Nanobody variants against a bacterial YdhG-like domain-containing protein

This site on a bacterial YdhG-like domain-containing protein posed a problem of mixed chemistry. Helical leucines and alanines lay beside a glutamine, a glutamate and a partly polar loop, so a binder had to cover greasy surface while accommodating groups that normally interact with water.

Target sequence: MQYDVKTPDEYLQKIEDDWRRTSLLQLRALILAAAPDVVESIHYKMLGYALDGDFVFHLNAQRNYVSLYAGDAARIDPEGALLKGLSVGKGCVRFSKSKSVTDSRIVEFIERAVVLKRQGIDFSC

Starting nanobody: QLQLVESGGGLVQAGGSMRLSCAASRNIEYMAVGWHRQAPGKQRELVAKILLSRTEYADSVKGRFTISRDNTKNTVYLQMNSLKVEDTAVYYCAAGEANGALTYWGQGTQVTVSS

In silico complex, binder last:
């Protein structure tokens, strides 16, 4: 889904107050903790997260899942261990209603993506 | 605005146990929440921190202290076991955004461990 908003606060107010809000807020908290200096904004009508002007993540609540966009998952998680059991699409990791953010290893995936980004490693799709 | 109120401090003998509570005035589920302590003549130091299901401990308290939370009560706890005289300090509850951009502090509760 696309939200016609100009700020992250507006985005967070407009998402449906259901399991998607919970999953999105959990993923957001993990991103902010992993990169305390990240800049949050609206980009592509989603929540966007940039380090030194370069986007490393986007978050979006969709009808059937919450998507974390981070680029090429194989560059970040080459053995697939961190994303095991999660739906992986082109440049994104998807959390359905049945997939717990806090019971997954997505936090390690997020942390590794930040480390790679700070090292200047390109994992764009 | 977020208000944090600590309780549960007091006097305890070495080897004993004590549980501190930190009640928040609103939902803190997605915030980083933790305990810091300041002993006489020392700098304030992190003791334990919780974010979602992840916990972090100072080396000096690992295995003795446990941080936990009850989101239905907007409360964070510090269970302190095997207390030592060196744990004597004022303990402060603190919360902020996950990135540390905002920090709220309680007024502190005294913990005194006697030998």
């Amino acid at each position: 889904m696309q939200y016609d908003v100009k700020t992250p606060d507006e985005y967070l107010q407009k998402i449906e107050d259901d399991w998607r809000r919970t999953s999105l807020l959990q993923l957001r908290a993990l991103i902010l903790a992993a990169a305390p200096d990240v800049v949050e904004s609206i980009h592509y009508k989603m929540l966007g997260y940039a380090l030194d002007g370069d986007f490393v993540f986007h978050l979006n609540a969709q009808r059937n899942y919450v998507s974390l966009y981070a680029g090429d998952a194989a560059r970040i998680d080459p053995e697939g261990a961190l994303l095991k059991g999660l739906s992986v699409g082109k440049g994104c990791v998807r959390f359905s209603k049945s997939k717990s953010v806090t019971d997954s290893r997505i936090v390690e995936f997020i942390e590794r993506a930040v480390v790679l980004k700070r090292q200047g490693i390109d994992f764009s799709c | 605005q977020l208000q944090l109120v600590e309780s549960g401090g007091g006097l305890v003998q070495a080897g004993g146990s004590m549980r501190l509570s930190c009640a928040a005035s609103r939902n803190i589920e997605y915030m980083a929440v933790g305990w810091h302590r300041q002993a006489p003549g020392k700098q304030r130091e992190l003791v334990a921190k919780i974010l979602l299901s992840r916990t972090e401990y100072a080396d000096s308290v690992k295995g003795r202290f446990t941080i936990s939370r009850d989101n239905t009560k907007n409360t964070v706890y510090l269970q302190m076991n095997s207390l030592k005289v060196e744990d004597t300090a004022v303990y402060y509850c603190a919360a902020g955004e996950a990135n540390g951009a905002l920090t709220y502090w309680g007024q502190g509760t005294q913990v005194t461990v006697s030998s």

All structures and binding effects here were predicted by a model, and none was measured. Each step mutated the best design so far, called the reference, and numbering runs sequentially along each chain.

1. Y30T+L52Q changed the binder's CDR1 tyrosine, which lay against target L25 and Q26, and its CDR2 leucine, which touched target Q26, L30 and T102. Predicted binding went down sharply. No reliable pose emerged, possibly because hydrophobic surface was lost, though neither mutation could be blamed separately.

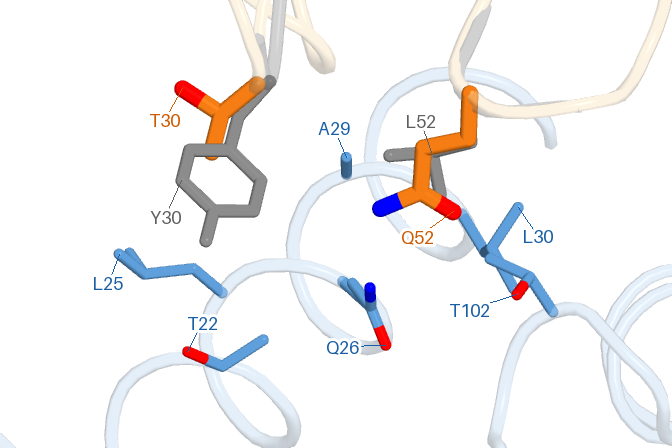
Y30T+L52Q laid onto the reference pose, with old side chains gray, new ones orange and target residues, including L25, Q26, L30 and T102, blue. Here and below, any dashes link polar atoms that lie close in one sampled model; the text goes by what most predictions agree on, which may be fewer bonds.

2. Y30R+A98L replaced the same tyrosine and a CDR3 alanine that rested on target A29. Carrying both, the binder was expected to attach far less firmly. Its placement became uncertain, perhaps from putting charge beside target L25, crowding target A29, or both.

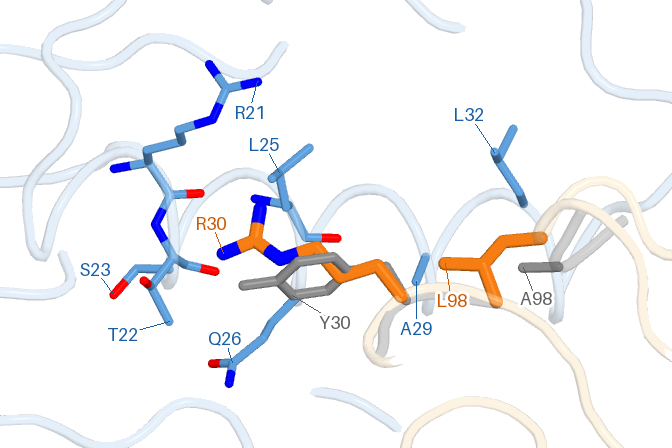
Y30R+A98L laid onto the reference pose, near target L25, Q26, A29 and L32.

3. G96K+N99G altered CDR3, where G96 had no lasting target contact and N99 leaned on target L32 and P36. With these mutations, modelled binding was poorer. G99 only grazed target L32, and a new hydrogen bond from binder S53 to the target T102 backbone apparently did not compensate.

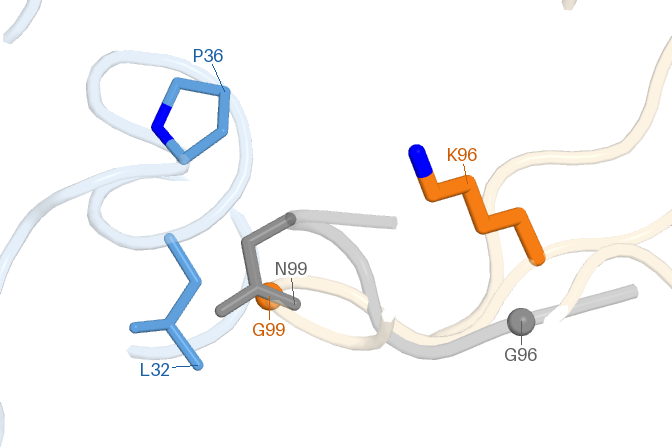
G96K+N99G with target L32 and P36.

4. S53N+G96A changed a CDR2 serine that just brushed target T102, along with the noncontacting G96. Predicted binding went up, and this became the reference. N53 packed against target T102 and hydrogen-bonded to its backbone, while A96 made no steady contact. Binder A98 and N99 lost their packing on target A29 and P36, respectively. The longer reach of the amide was a plausible source of the gain, but G96A may have contributed.

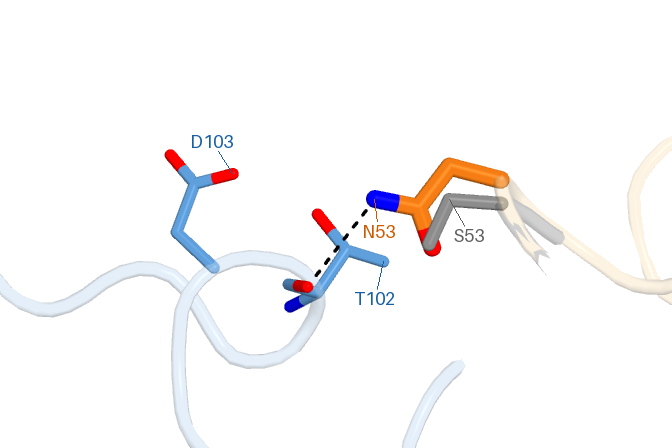
S53N with target T102 and D103.

5. A98I+N99E replaced an alanine now resting on target L32 and an asparagine that skimmed target L32 and P36. Carrying this pair, the binder was predicted to hold less firmly. I98 still touched target L32, whereas E99 found no stable partner, so the added bulk and charge seemed to buy nothing.

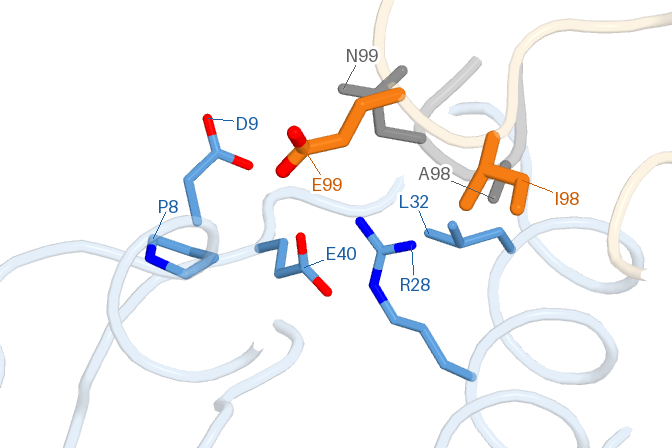
A98I+N99E with target residues including R28, L32 and E40.

6. L52Q alone put an amide where leucine had met target Q26, L30 and T102. With this mutation, binding was expected to be far poorer. The model could not settle on a pose, suggesting that the patch around target L30 needed a nonpolar partner.

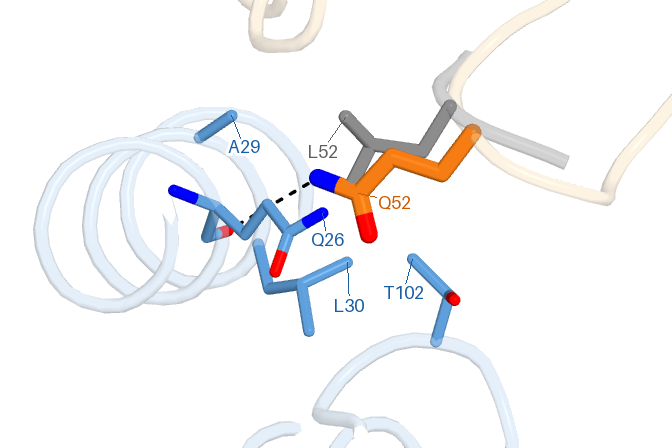
L52Q with target Q26, A29, L30 and T102.

7. L52T+N53L changed that leucine together with the asparagine bonded to the target T102 backbone. Computed binding fell steeply. The binder adopted a different pose, with T52 on target L25 and A29, and L53 on target Q26, A29 and L30. The new leucine may have been drawn toward the patch the old one had vacated.

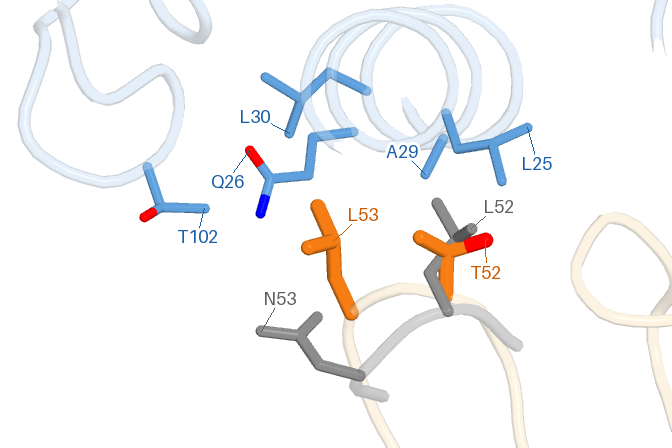
L52T+N53L with the old binder laid onto the new pose, near target L25, Q26, A29 and L30.

8. N53L alone exchanged the amide contacting target T102 for a hydrocarbon of similar size. Carrying it, the binder was modelled to attach much less firmly. L53 still lay against target T102, but the hydrogen bond was gone. Leucine probably covered a polar backbone group without replacing its interactions with water.

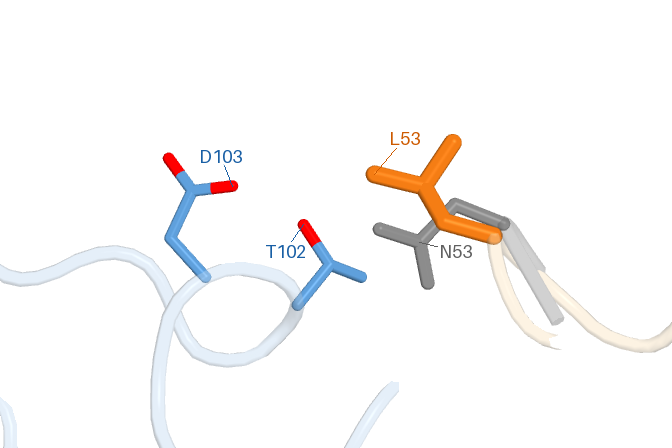
N53L with target T102 and D103.

9. L52W+N99Y put aromatic rings in place of the leucine on target Q26, L30 and T102 and the asparagine skimming target L32 and P36. With both made, predicted binding was far poorer. No dependable pose remained. Tryptophan may have been too large for the space, although the tyrosine's effect was not separated.

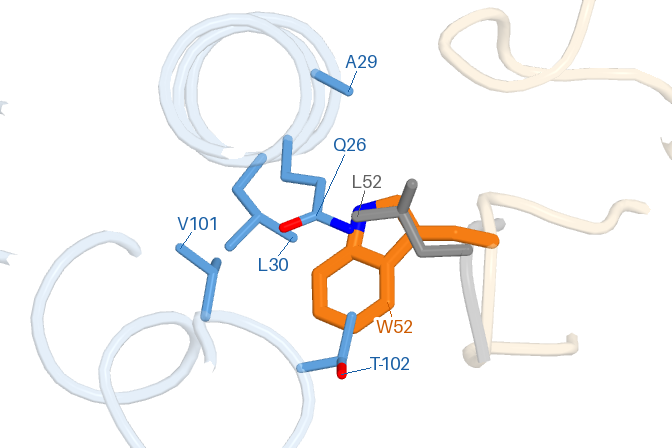
L52W with target Q26, A29, L30, V101 and T102.

10. Y30W+L52D enlarged the ring on target L25 and Q26 and replaced the leucine beside target L30 with an acid. Modelled binding dropped heavily. The binder could not be placed reliably. Burying a carboxylate against nonpolar surface was a likely cost, so this said little about tryptophan at binder position 30.

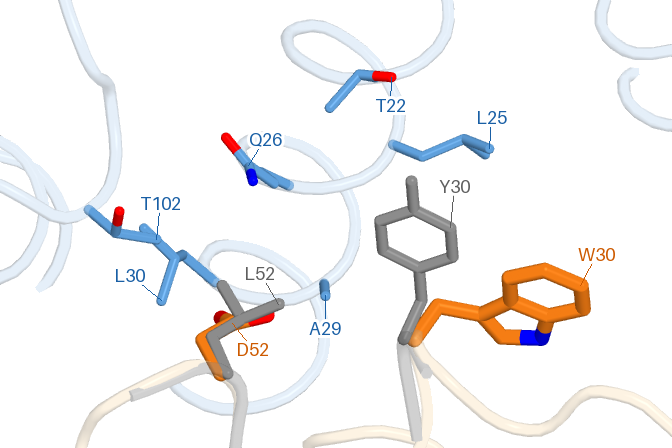
Y30W+L52D laid onto the reference pose, near target L25, Q26, L30 and T102.

11. L52I moved the branch point of the side chain touching target Q26, L30 and T102. Carrying it, the binder was predicted to attach more firmly, and it became the reference. I52 contacted target Q26, A29 and L30. Binder L51 and A98 also gained packing on target A29, and binder N53 added a hydrogen bond to the target S104 backbone. Isoleucine seemed to preserve the hydrophobic character while seating the surrounding residues better.

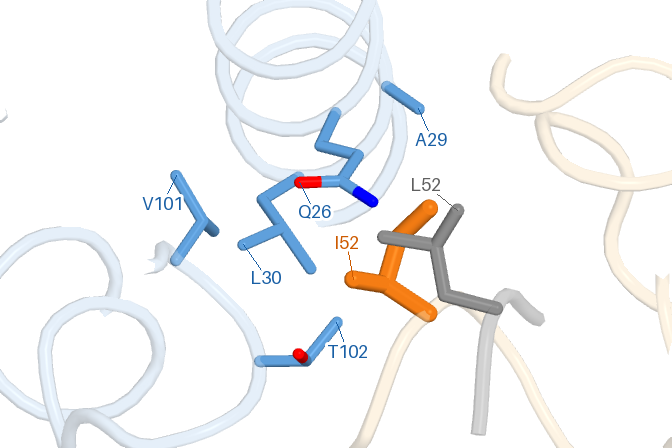
L52I with target Q26, A29, L30, V101 and T102.

12. Y30L+R54N replaced the tyrosine on target L25 and Q26 and a CDR2 arginine that lay against target V107 and E111, forming a salt bridge with the latter. With this pair, binding was expected to be poorer. Binder L30 kept the tyrosine's partners, and N54 kept target V107 but offered E111 only a hydrogen bond. Binder I52 also lost target A29. Either the missing charge pair or the smaller CDR1 side chain could have been responsible.

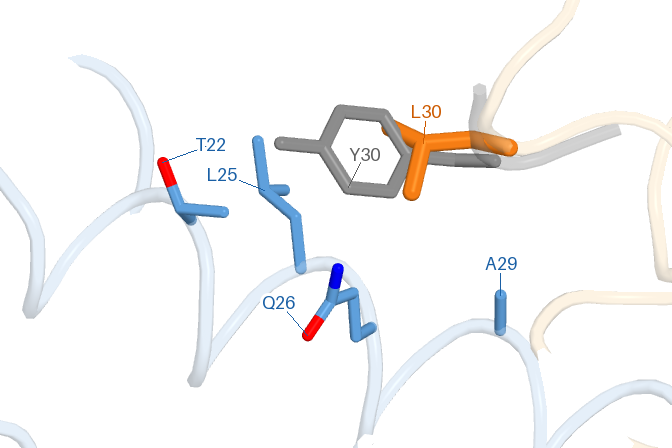
Y30L with target T22, L25, Q26 and A29.

13. T103I changed a binder CDR3 threonine that had no persistent target contact. Predicted binding stayed about level, and the reference was kept. Isoleucine likewise found no partner, consistent with a position outside the interface.

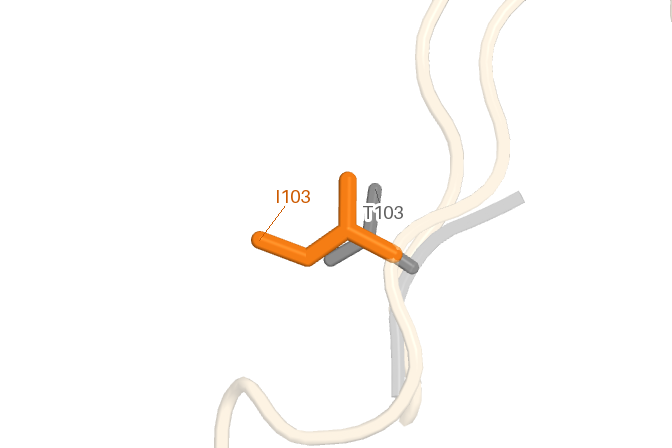
T103I, with no target residue close enough to draw.

14. L51I+N53L changed a CDR2 leucine on target A29 and L30 and the asparagine bonded to the backbone of target T102 and S104. Carrying both, the binder was computed to hold far less firmly. I51 touched target A33 instead, and L53 met target T102 without hydrogen bonding. Given step 8, N53L could have explained the drop, leaving the effect of L51I unclear.

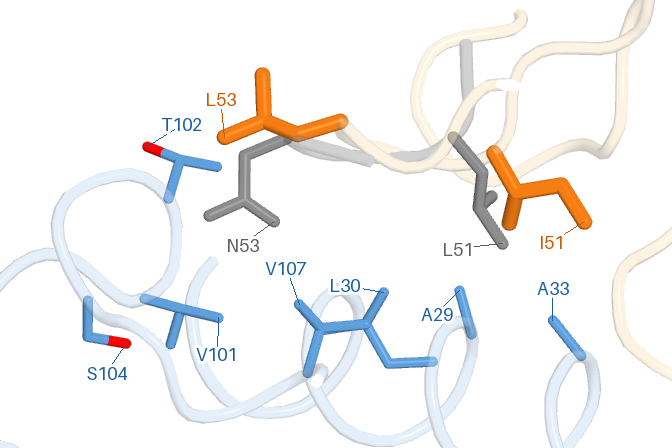
L51I+N53L with target residues including A29, L30, A33, T102 and S104.

15. I52L+N53G restored leucine where isoleucine met target Q26, A29 and L30, and removed the side chain bonded to target T102 and S104. With these mutations, modelled binding was much poorer. L52 kept target Q26 and L30, but both it and binder A98 lost A29, and G53 had no lasting contact. Losing the amide probably compounded the cost of undoing step 11.

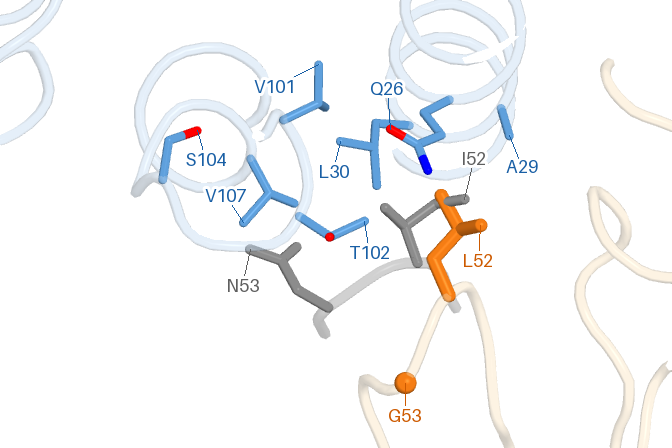
I52L+N53G with target residues including Q26, A29, L30, T102 and S104.

16. A32I+T103I changed binder residues in CDR1 and CDR3, neither in steady contact with the target. Predicted binding rose, and both were carried into the new reference. Neither isoleucine engaged the target, though binder N99 regained packing on target P36. Since T103I alone had changed little, A32I seemed to matter, by itself or in combination. The contacts did not explain how.

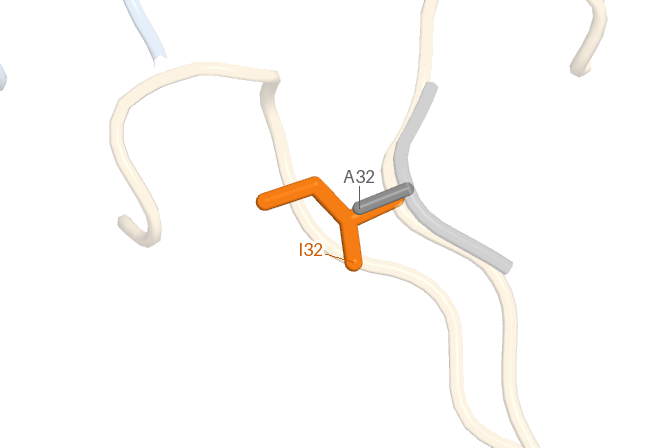
A32I, with no target residue close enough to draw.

17. Y30R alone replaced the ring lying on target L25 and Q26. Carrying it, the binder was expected to attach far less firmly. No trustworthy pose was found, and a flexible, charged side chain was presumably a poor substitute for tyrosine against this stretch of helix.

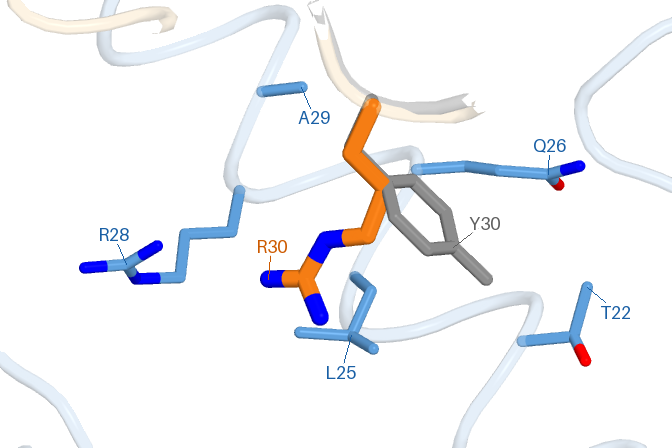
Y30R laid onto the reference pose, near target T22, L25, Q26, R28 and A29.

18. N53R put a long, basic side chain where asparagine bonded to the backbone of target T102 and S104. With this mutation, predicted binding was far poorer. R53 touched target T102 and formed a salt bridge with target D103, but the backbone hydrogen bonds vanished and binder I52 lost target A29. The charge pair apparently could not replace the close fit of the short amide.

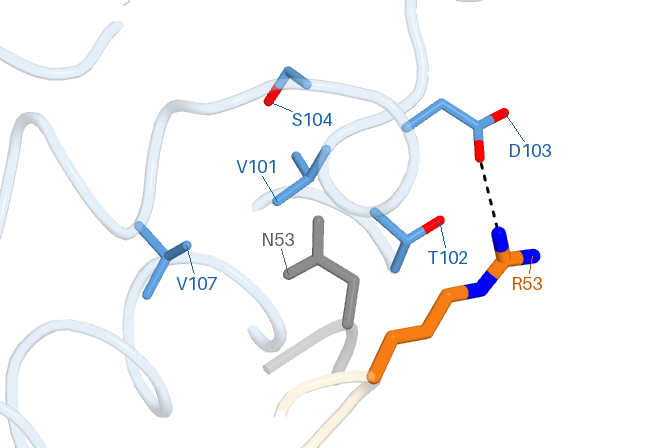
N53R with target V101, T102, D103, S104 and V107.

The best design was the reference from step 16, carrying A32I+L52I+S53N+G96A+T103I. It was predicted to bind far better than the start, and its interface was modelled with confidence.

Final nanobody: QLQLVESGGGLVQAGGSMRLSCAASRNIEYMIVGWHRQAPGKQRELVAKILINRTEYADSVKGRFTISRDNTKNTVYLQMNSLKVEDTAVYYCAAAEANGALIYWGQGTQVTVSS

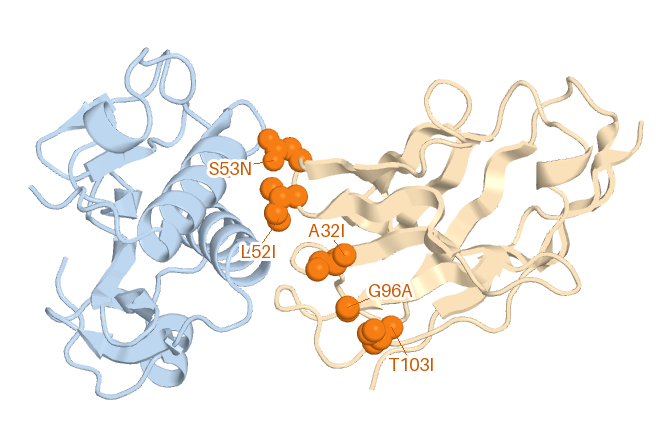
The whole final complex, with the target pale blue, the binder pale orange and side chains that differ from the start as orange spheres.

For this target, the predictions favored an interface centered on the binder's CDR2. Nonpolar L51 and I52 covered target A29 and L30, with isoleucine preferred over leucine at 52. Position 53 was best served by asparagine, whose short amide reached the backbone of target T102 and S104. Binder R54 paired with target E111 and lay against V107, although its contribution was never isolated.

Around that core, the predictions favored keeping binder Y30 against target L25 and Q26, with binder A98 and N99 on target A29 and P36. The mutations to avoid were glutamine at 52, leucine or arginine at 53, and arginine at 30. Threonine, aspartate or tryptophan at 52, glycine at 53, and larger residues at 98 or 99 also fared badly, but were only tried alongside other mutations. Overall, the models preferred snug nonpolar packing on the target's helix and hydrogen bonds to the backbone of its neighboring loop.